# Reshaping a nanobody against the copper chaperone PCu(A)C

The target, PCu(A)C from Microvirga (possibly a single domain of it): MDRSWRSLRFVVVSALFLAAGIFSEEVWAEEDYRITNEVVLSDVRVPPAKAGGWTRITFLLENRSAERVSFGGIAVAHAGQSRIVASLGNGSTTILGSISVAPGEVLSVDGEVLWIEVDGLTEDLRPGEEVEANVSFGTAAIPISLTVEERNRVSN

The starting nanobody (VHH): EVQLVESGGGLVQAGGSLRLSCAASGFTFGTLFEYWYRQAPGKEREWVAAIILGGATYYADSVKGRFTISRDNSKNTVYLQMNSLKPEDTAVYYCNVNLLDYDYDLYKYWGQGTQVTVSS

Predicted structure:
């Protein structure tokens, strides 16, 4: 039940409860970045990192359109480079120039077999801050602002 | 429950061809990373080929140009077309499928293996 001290929930999960209101938590958990009305990034996670370091961005990409889209990566401001990286199953990885996503499909970018590796950071990515980025589709680059994950607990 | 069954192995003379199949059942939706490995007697298992999301294919140097990995989504089957076979291709061939679902769970499945023997 009620863990008795129920509240606790207030304590543990509740950092958000206390800050804003419970309903908001569910909203917080799903950050949607609509690239167009038909292409949506959701559940985007940007772990914090220090200048001179690196991080790995993960997300879901849903292609709701009737056309195949060519996802070309996410470039982050104040970073030396970012790359789409995939595991090859033999302990090594490869860099992909793009990923083609068919109409109606969801691409899961999980951080273990597929991720965006961002390195050469010239500034810190601090928890809770917004960072400017561009998402590439074909020859287009679409600006978005990404929120860096809240601190801590993030160990990467 | 997802299961993988390899087939298509056998005995063939050097220079010949075989097509291996890896048929899957019990699948759910998600992103697939599919691989072929092989293991000759007394040796460690060796990665041979990968087909990852979007249909991109990758090959070990020892088979590049001779082997082709492909997928037929309508049959839920991955193939390894092996041409210009050499005695050193003799091994048990295993398919391996990694399924990354929409909740980021990664599931790994292995087939039981199929023997390929290439005689001189």
């Amino acid at each position: 039940m009620d863990r008795s001290w129920r509240s606790l929930r207030f304590v543990v999960v509740s950092a958000l409860f206390l800050a804003a209101g419970i309903f908001s938590e569910e909203v917080w958990a799903e950050e949607d970045y609509r690239i167009t009305n038909e292409v949506v990034l959701s559940d985007v996670r940007v772990p914090p990192a220090k200048a001179g370091g690196w991080t790995r961005i993960t997300f879901l990409l849903e292609n709701r359109s009737a056309e195949r889209v060519s996802f070309g990566g996410i470039a982050v401001a104040h970073a030396g480079q970012s790359r789409i990286v995939a595991s090859l199953g033999n302990g090594s990885t490869t860099i992909l120039g793009s990923i083609s996503v068919a109409p109606g499909e969801v691409l899961s970018v999980d951080g273990e077999v597929l991720w965006i590796e961002v390195d050469g950071l010239t500034e810190d990515l601090r928890p809770g801050e917004e960072v400017e980025a561009n998402v590439s589709f074909g020859t287009a680059a679409i600006p978005i602002s990404l929120t860096v994950e809240e601190r801590n607990r993030v160990s990467n | 429950e997802v299961q993988l069954v390899e087939s298509g192995g056998g005995l063939v003379q050097a220079g010949g061809s075989l097509r291996l199949s890896c048929a899957a059942s019990g699948f759910t939706f998600g992103t697939l990373f599919e691989y072929w490995y092989r293991q000759a007697p007394g040796k460690e298992r060796e990665w041979v080929a990968a087909i990852i999301l979007g249909g991109a294919t990758y090959y070990a140097d020892s088979v590049k140009g001779r082997f082709t990995i492909s997928r037929d989504n309508s049959k839920n089957t991955v193939y390894l077309q092996m041409n210009s076979l050499k005695p050193e291709d003799t091994a048990v061939y295993y398919c391996n499928v990694n399924l990354l679902d929409y909740d980021y769970d990664l599931y790994k499945y292995w087939g039981q293996g199929t023997q390929v023997t290439v005689s001189s």

The site combined target strands bearing L60, T94, L96, V106, S108 and L114 with loops bearing D43, L88–N90, D110 and V113. All three nanobody CDRs touched it, while framework Y37 and W47 hydrogen-bonded to the target backbone at G89 and L88. Numbering runs sequentially along each chain rather than by an antibody scheme.

All structures and binding outcomes here were computed, not measured. Each candidate was made from the baseline, the best design so far, and compared with it.

## Candidate 1

The predicted effect of L53→Y and Y58→V on binding was a large reduction. In CDR2, L53 had rested against target I99 and L114, and Y58 against target L88 and T94. The candidate could not be placed reliably, so neither the added bulk at 53 nor the missing ring at 58 could be singled out.

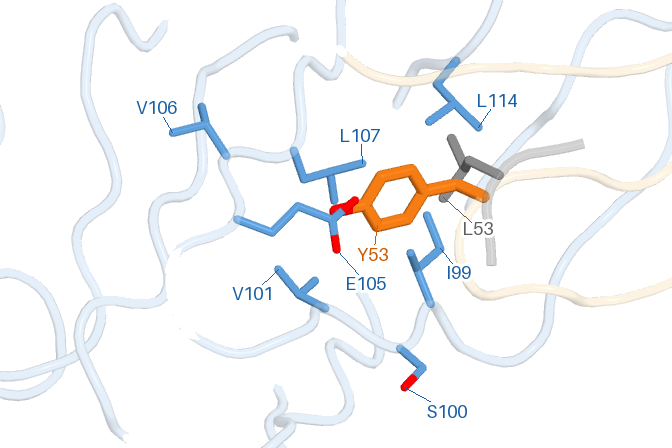
L53→Y near target I99 and L114, with the old side chain gray, the new one orange and target residues blue. Throughout, dashed lines are the polar contacts of just the one model drawn; the discussion ignores those that don't recur across predictions.

## Candidate 2

For predicted binding, F33→Y was very harmful. F33, in CDR1, had leaned on target V113, and the variant found no dependable binding mode. The only addition was a hydroxyl, which may have been hard to accommodate in nonpolar surroundings.

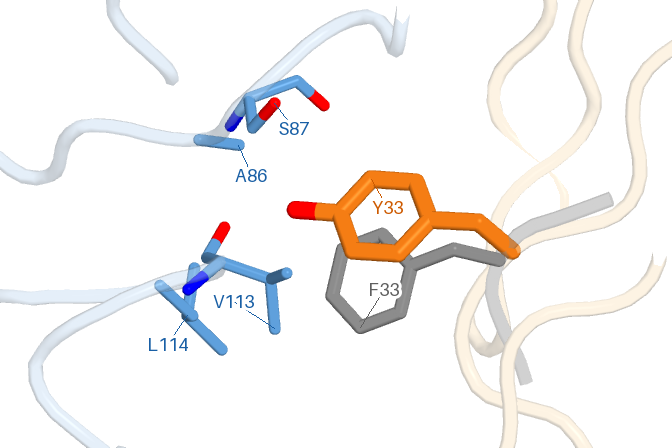
F33→Y overlaid on the earlier pose, near target V113 and L114.

## Candidate 3

Grafting F33→G onto the baseline greatly loosened its predicted grip, leaving its placement uncertain. Glycine removed the side chain that had covered target V113 and probably made CDR1 more flexible.

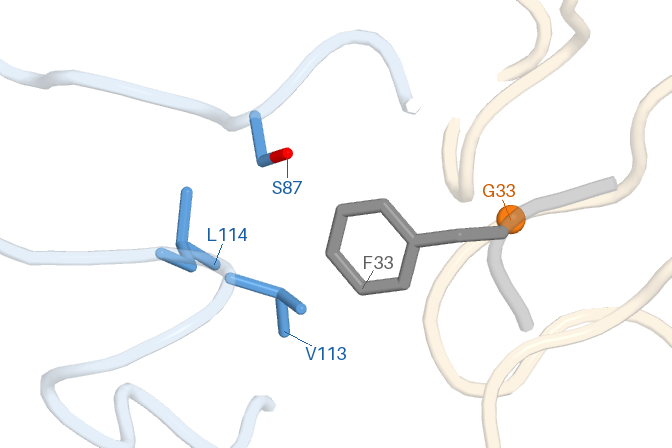
F33→G overlaid on the earlier pose, near target S87, V113 and L114.

## Candidate 4

Next to the baseline, the variant with Y35→R, D101→E and Y104→V was predicted to bind far worse. Y35 (CDR1) had lain against target L88 and G89. In CDR3, D101 had grazed target S108, while Y104 had hydrogen-bonded to target D43 and touched L60 and D110. No reliable complex emerged. Losing both aromatic rings was a plausible but unisolated cause.

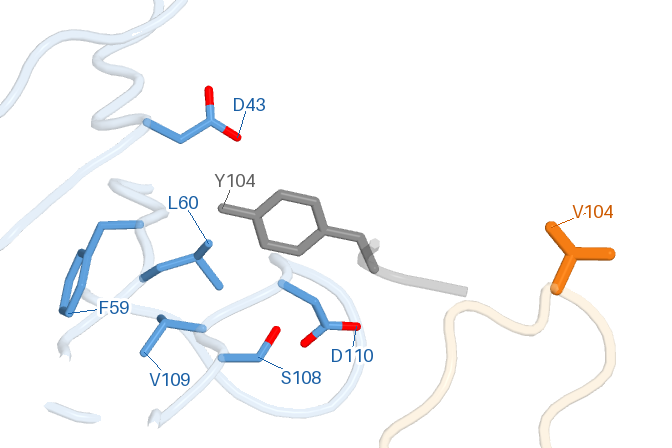
Y104→V overlaid on the earlier pose, near target D43, L60 and D110.

## Candidate 5

Y102→W sent predicted binding sharply upward. At this CDR3 position, tyrosine had touched target V106. Tryptophan kept that contact, reached target E105 and hydrogen-bonded to the V106 backbone, so the larger ring seemed to fit this strand better.

Elsewhere, binder L53 reached target L96, Y58 gained a hydrogen bond to target T94, and the Y104 backbone gained one to target S108. This candidate became the baseline.

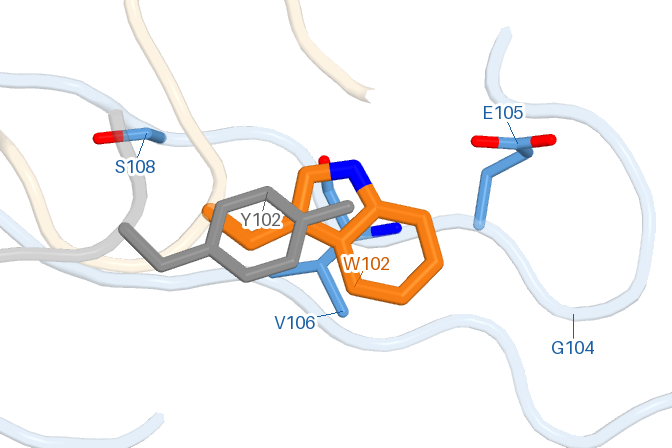
Y102→W beside target E105 and V106.

## Candidate 6

With Y35→N and D101→E in place, predicted binding fell steeply and no trustworthy pose remained. Asparagine offered less surface than tyrosine for covering target L88 and G89. D101 had bonded to target S108 through its backbone, which glutamate could in principle also do. That made position 35 the likelier cause, though it was not changed alone.

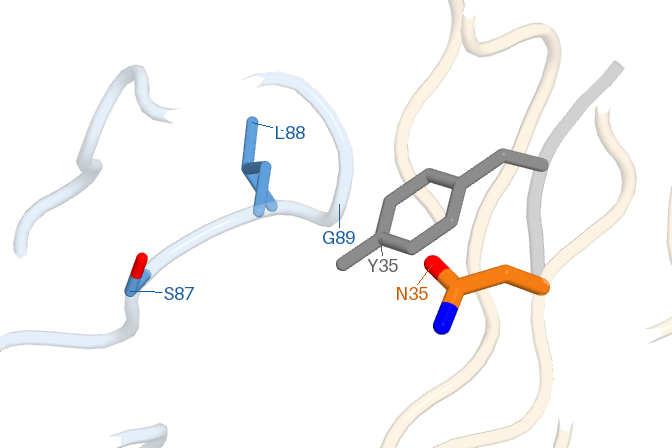
Y35→N near target S87, L88 and G89.

## Candidate 7

The modelled effect of L100→N and W102→Y was a large loss of binding, with no settled placement. In CDR3, L100 had spanned target S108, D110 and V113, and asparagine was a more polar replacement. Restoring Y102 also gave up the tryptophan that had engaged target E105 and V106, so both substitutions may have contributed.

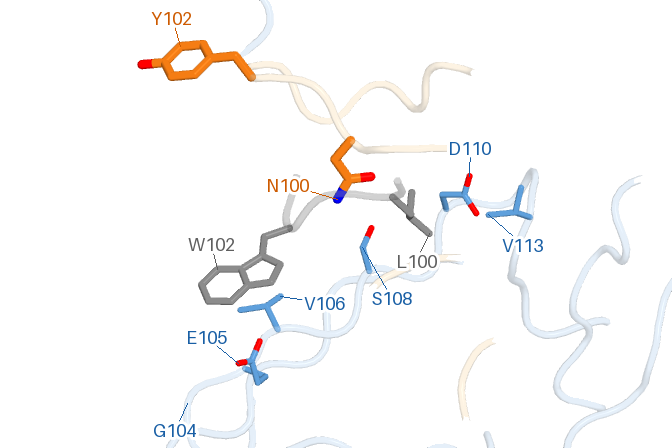
W102→Y and L100→N overlaid on the earlier pose, near target V106, S108 and D110.

## Candidate 8

Y58→F was predicted to be very harmful to binding. The ring still met target L88 and T94, but the hydrogen bond to T94 left with the hydroxyl. Farther away, binder W102 lost target E105 and its bond to the V106 backbone, and Y104 lost its bond to the target D43 backbone. Binder T31 gained a bond to the target S108 backbone. In this background, the cost may have reflected the wider rearrangement as much as the hydroxyl itself.

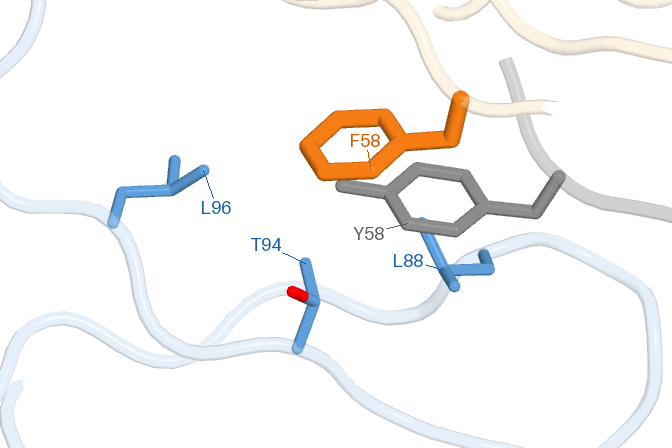
Y58→F beside target L88, T94 and L96.

## Candidate 9

Grafting F33→R, Y35→L and W102→Y onto the baseline markedly weakened its modelled grip. R33 kept the contact with target V113 and added hydrogen bonds to target S87. However, L35 only brushed target L88 and G89, and Y102 made no lasting contact. The nanobody shifted, losing links to target T94, L96 and D110. The new polar bonds apparently could not replace the lost packing.

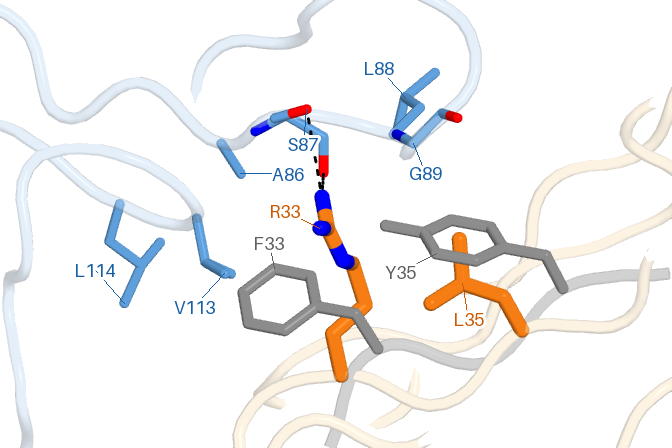
F33→R and Y35→L near target S87, L88, G89 and V113.

## Candidate 10

Next to the baseline, the G30→S variant was expected to bind worse. This CDR1 glycine had made no steady contact, and serine only grazed target E105. The binder gained contacts with target A86, S87 and V113 but lost others with T94, L96 and S108. The contacts did not show why this trade was unfavorable.

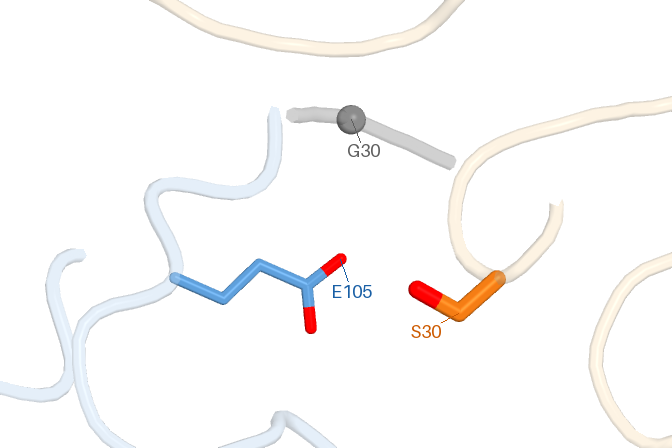
G30→S near target E105, with the old binder overlaid on the new pose.

## Candidate 11

N98→W and W102→V moved predicted binding upward. In CDR3, N98 had made no steady contact, whereas W98 lay against target S87, G89 and V113, plausibly filling unused space. V102 gave up target E105 and the backbone bond, but kept V106 and reached L60.

Binder T31 engaged target L107 and S108, and F33 reached target L114, while Y104 lost several hydrogen bonds involving backbone atoms. Neither substitution was tested alone, and the pair became the baseline.

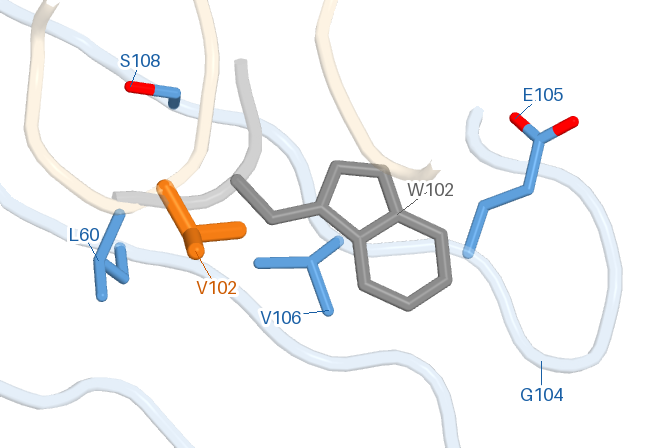
W102→V near target L60, E105 and V106.

## Candidate 12

With G30→S, L32→R and Y58→F in place, predicted binding rose. G30 had only brushed target V106, but S30 hydrogen-bonded to its backbone and rested against target E105. CDR1 position 32 made no lasting contact before or after. F58 again lacked the bond to target T94, yet now covered L96 as well as L88 and T94. Binder T31 lost its contact with target L107.

G30→S and Y58→F had each hurt the earlier baseline, so their effects seemed to depend on the accompanying residues. All three substitutions were carried forward.

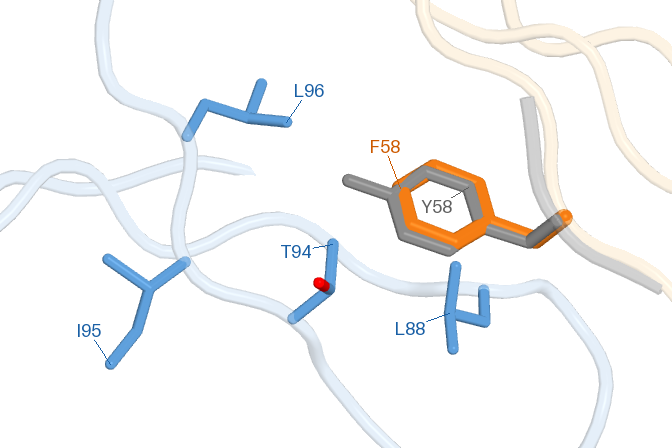
Y58→F beside target L88, T94 and L96.

## Candidate 13

The predicted effect of L100→R and Y104→R was a severe drop in binding, without a reliable pose. L100 had touched target S108 and D110, while Y104 had nestled among target D43, F59, L60, V109 and D110. The aspartates might seem to invite arginine, but this partly hydrophobic patch probably needed close packing more than opposite charge.

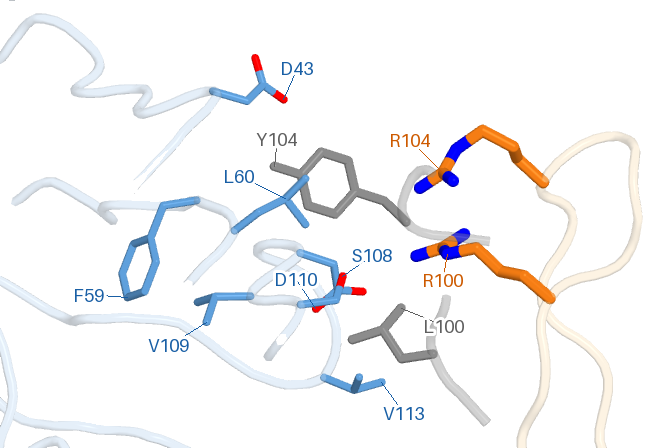
Y104→R and L100→R overlaid on the earlier pose, near target D43, L60 and D110.

## Candidate 14

For predicted binding, L100→I and V102→I were roughly inconsequential. I100 kept target S108 and D110 and added V113, while I102 kept target V106 but lost L60. Binder Y35 lost its bond to the target G89 backbone. These similar aliphatic side chains seemed to be tolerated together, and the baseline stayed unchanged.

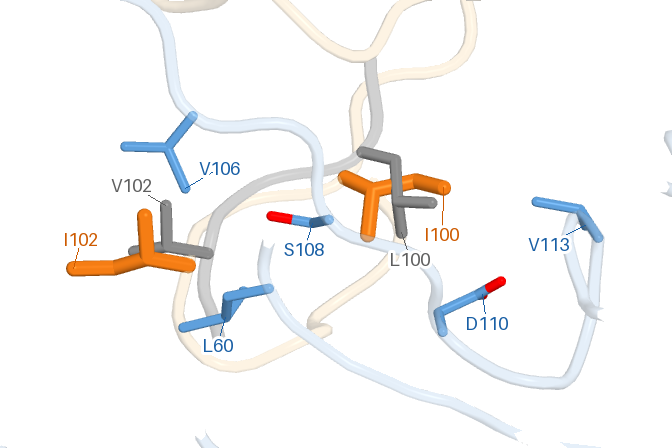
L100→I and V102→I near target V106, S108, D110 and V113.

## Candidate 15

Grafting F58→T and L106→I onto the baseline greatly loosened its computed grip, and its position became uncertain. Threonine was probably too short to span target L88, T94 and L96 as F58 had. Binder L106, in CDR3, had touched target V113, and the effect of its altered branching could not be separated.

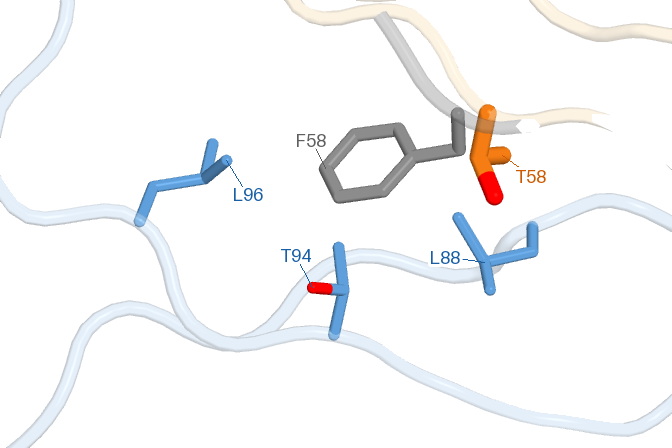
F58→T near target L88, T94 and L96.

## Candidate 16

Next to the baseline, the F58→R variant was predicted to bind far worse and had no dependable placement. A flexible, charged side chain was presumably a poor substitute for a flat ring against target L88, T94 and L96.

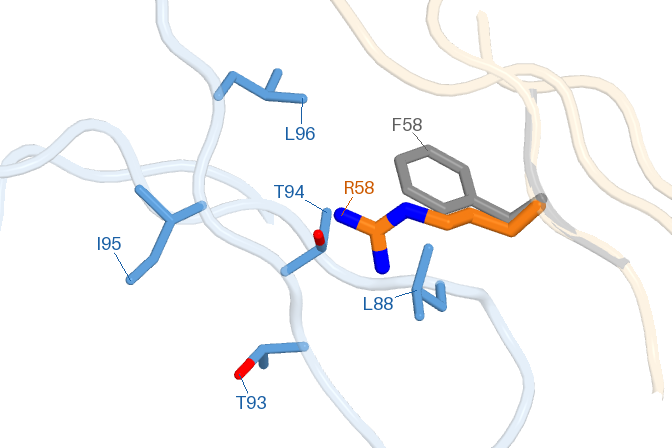
F58→R overlaid on the earlier pose, near target L88, T94 and L96.

## Candidate 17

Y104→S sent predicted binding sharply downward. Serine hydrogen-bonded to target S108 but surrendered tyrosine's bond to target D43 and its packing against F59, L60, V109 and D110. Binder D101 lost its bond to target S108 and V102 lost target L60, although L100 gained target V113. A hydroxyl apparently could not serve here without the ring's reach and surface.

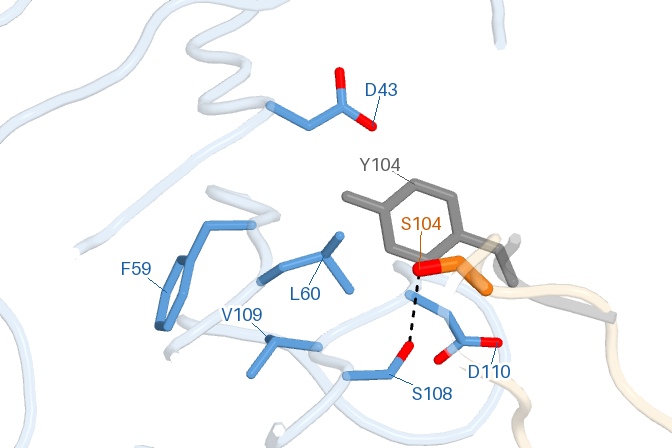
Y104→S near target D43, F59, L60 and S108.

## Candidate 18

With F58→I in place, predicted binding fell steeply and no convincing complex formed. Isoleucine was still hydrophobic, which suggested that target L88, T94 and L96 also needed the breadth of an aromatic ring.

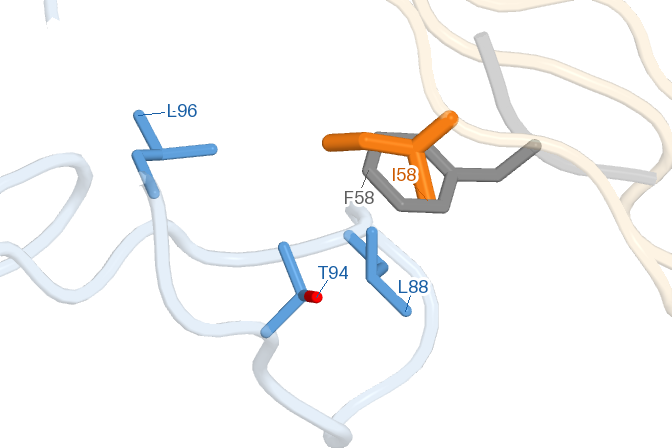
F58→I near target L88, T94 and L96.

## What the target wants from a binder

Candidate 12 was the best design, carrying G30→S, L32→R, Y58→F, N98→W and Y102→V. It was predicted to bind far better than the starting nanobody, through a confidently modelled interface.

Its sequence: EVQLVESGGGLVQAGGSLRLSCAASGFTFSTRFEYWYRQAPGKEREWVAAIILGGATFYADSVKGRFTISRDNSKNTVYLQMNSLKPEDTAVYYCNVWLLDVDYDLYKYWGQGTQVTVSS

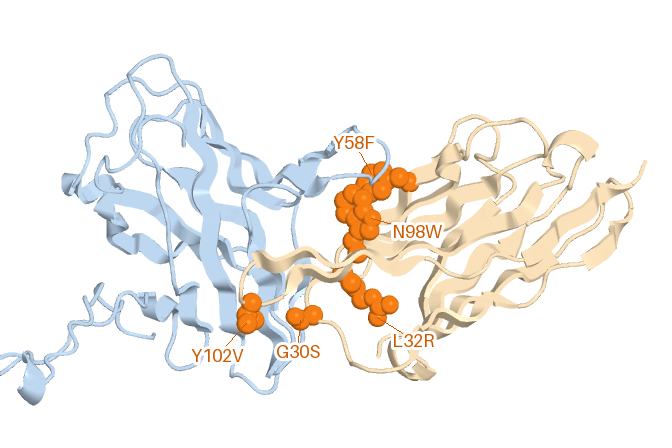
The final complex, with the target pale blue, the binder pale orange and side chains that differ from the start as orange spheres.

The predictions favored aromatic rings at the main contacts. Binder F33 covered target V113, and Y104 bridged target D43 and the patch around L60. Position 58 needed a ring over target L88 and T94, with tyrosine or phenylalanine preferred according to context. Y35 and W98 lay against the target's S87–G89 stretch, although neither was tested in isolation.

Aliphatic side chains suited binder positions 100 and 102 in the final background, while 102 had earlier preferred tryptophan to tyrosine. Hydrogen bonds to the target backbone accompanied this packing, from binder S30 and T31 to V106 and S108, and from Y35, Y37 and W47 to L88 and G89.

The predictions argued against shrinking the rings at 33, 58 or 104, adding a hydroxyl at 33, or placing arginine at 58. Polar or charged replacements at 35 and 100 also fared badly, though only in combinations.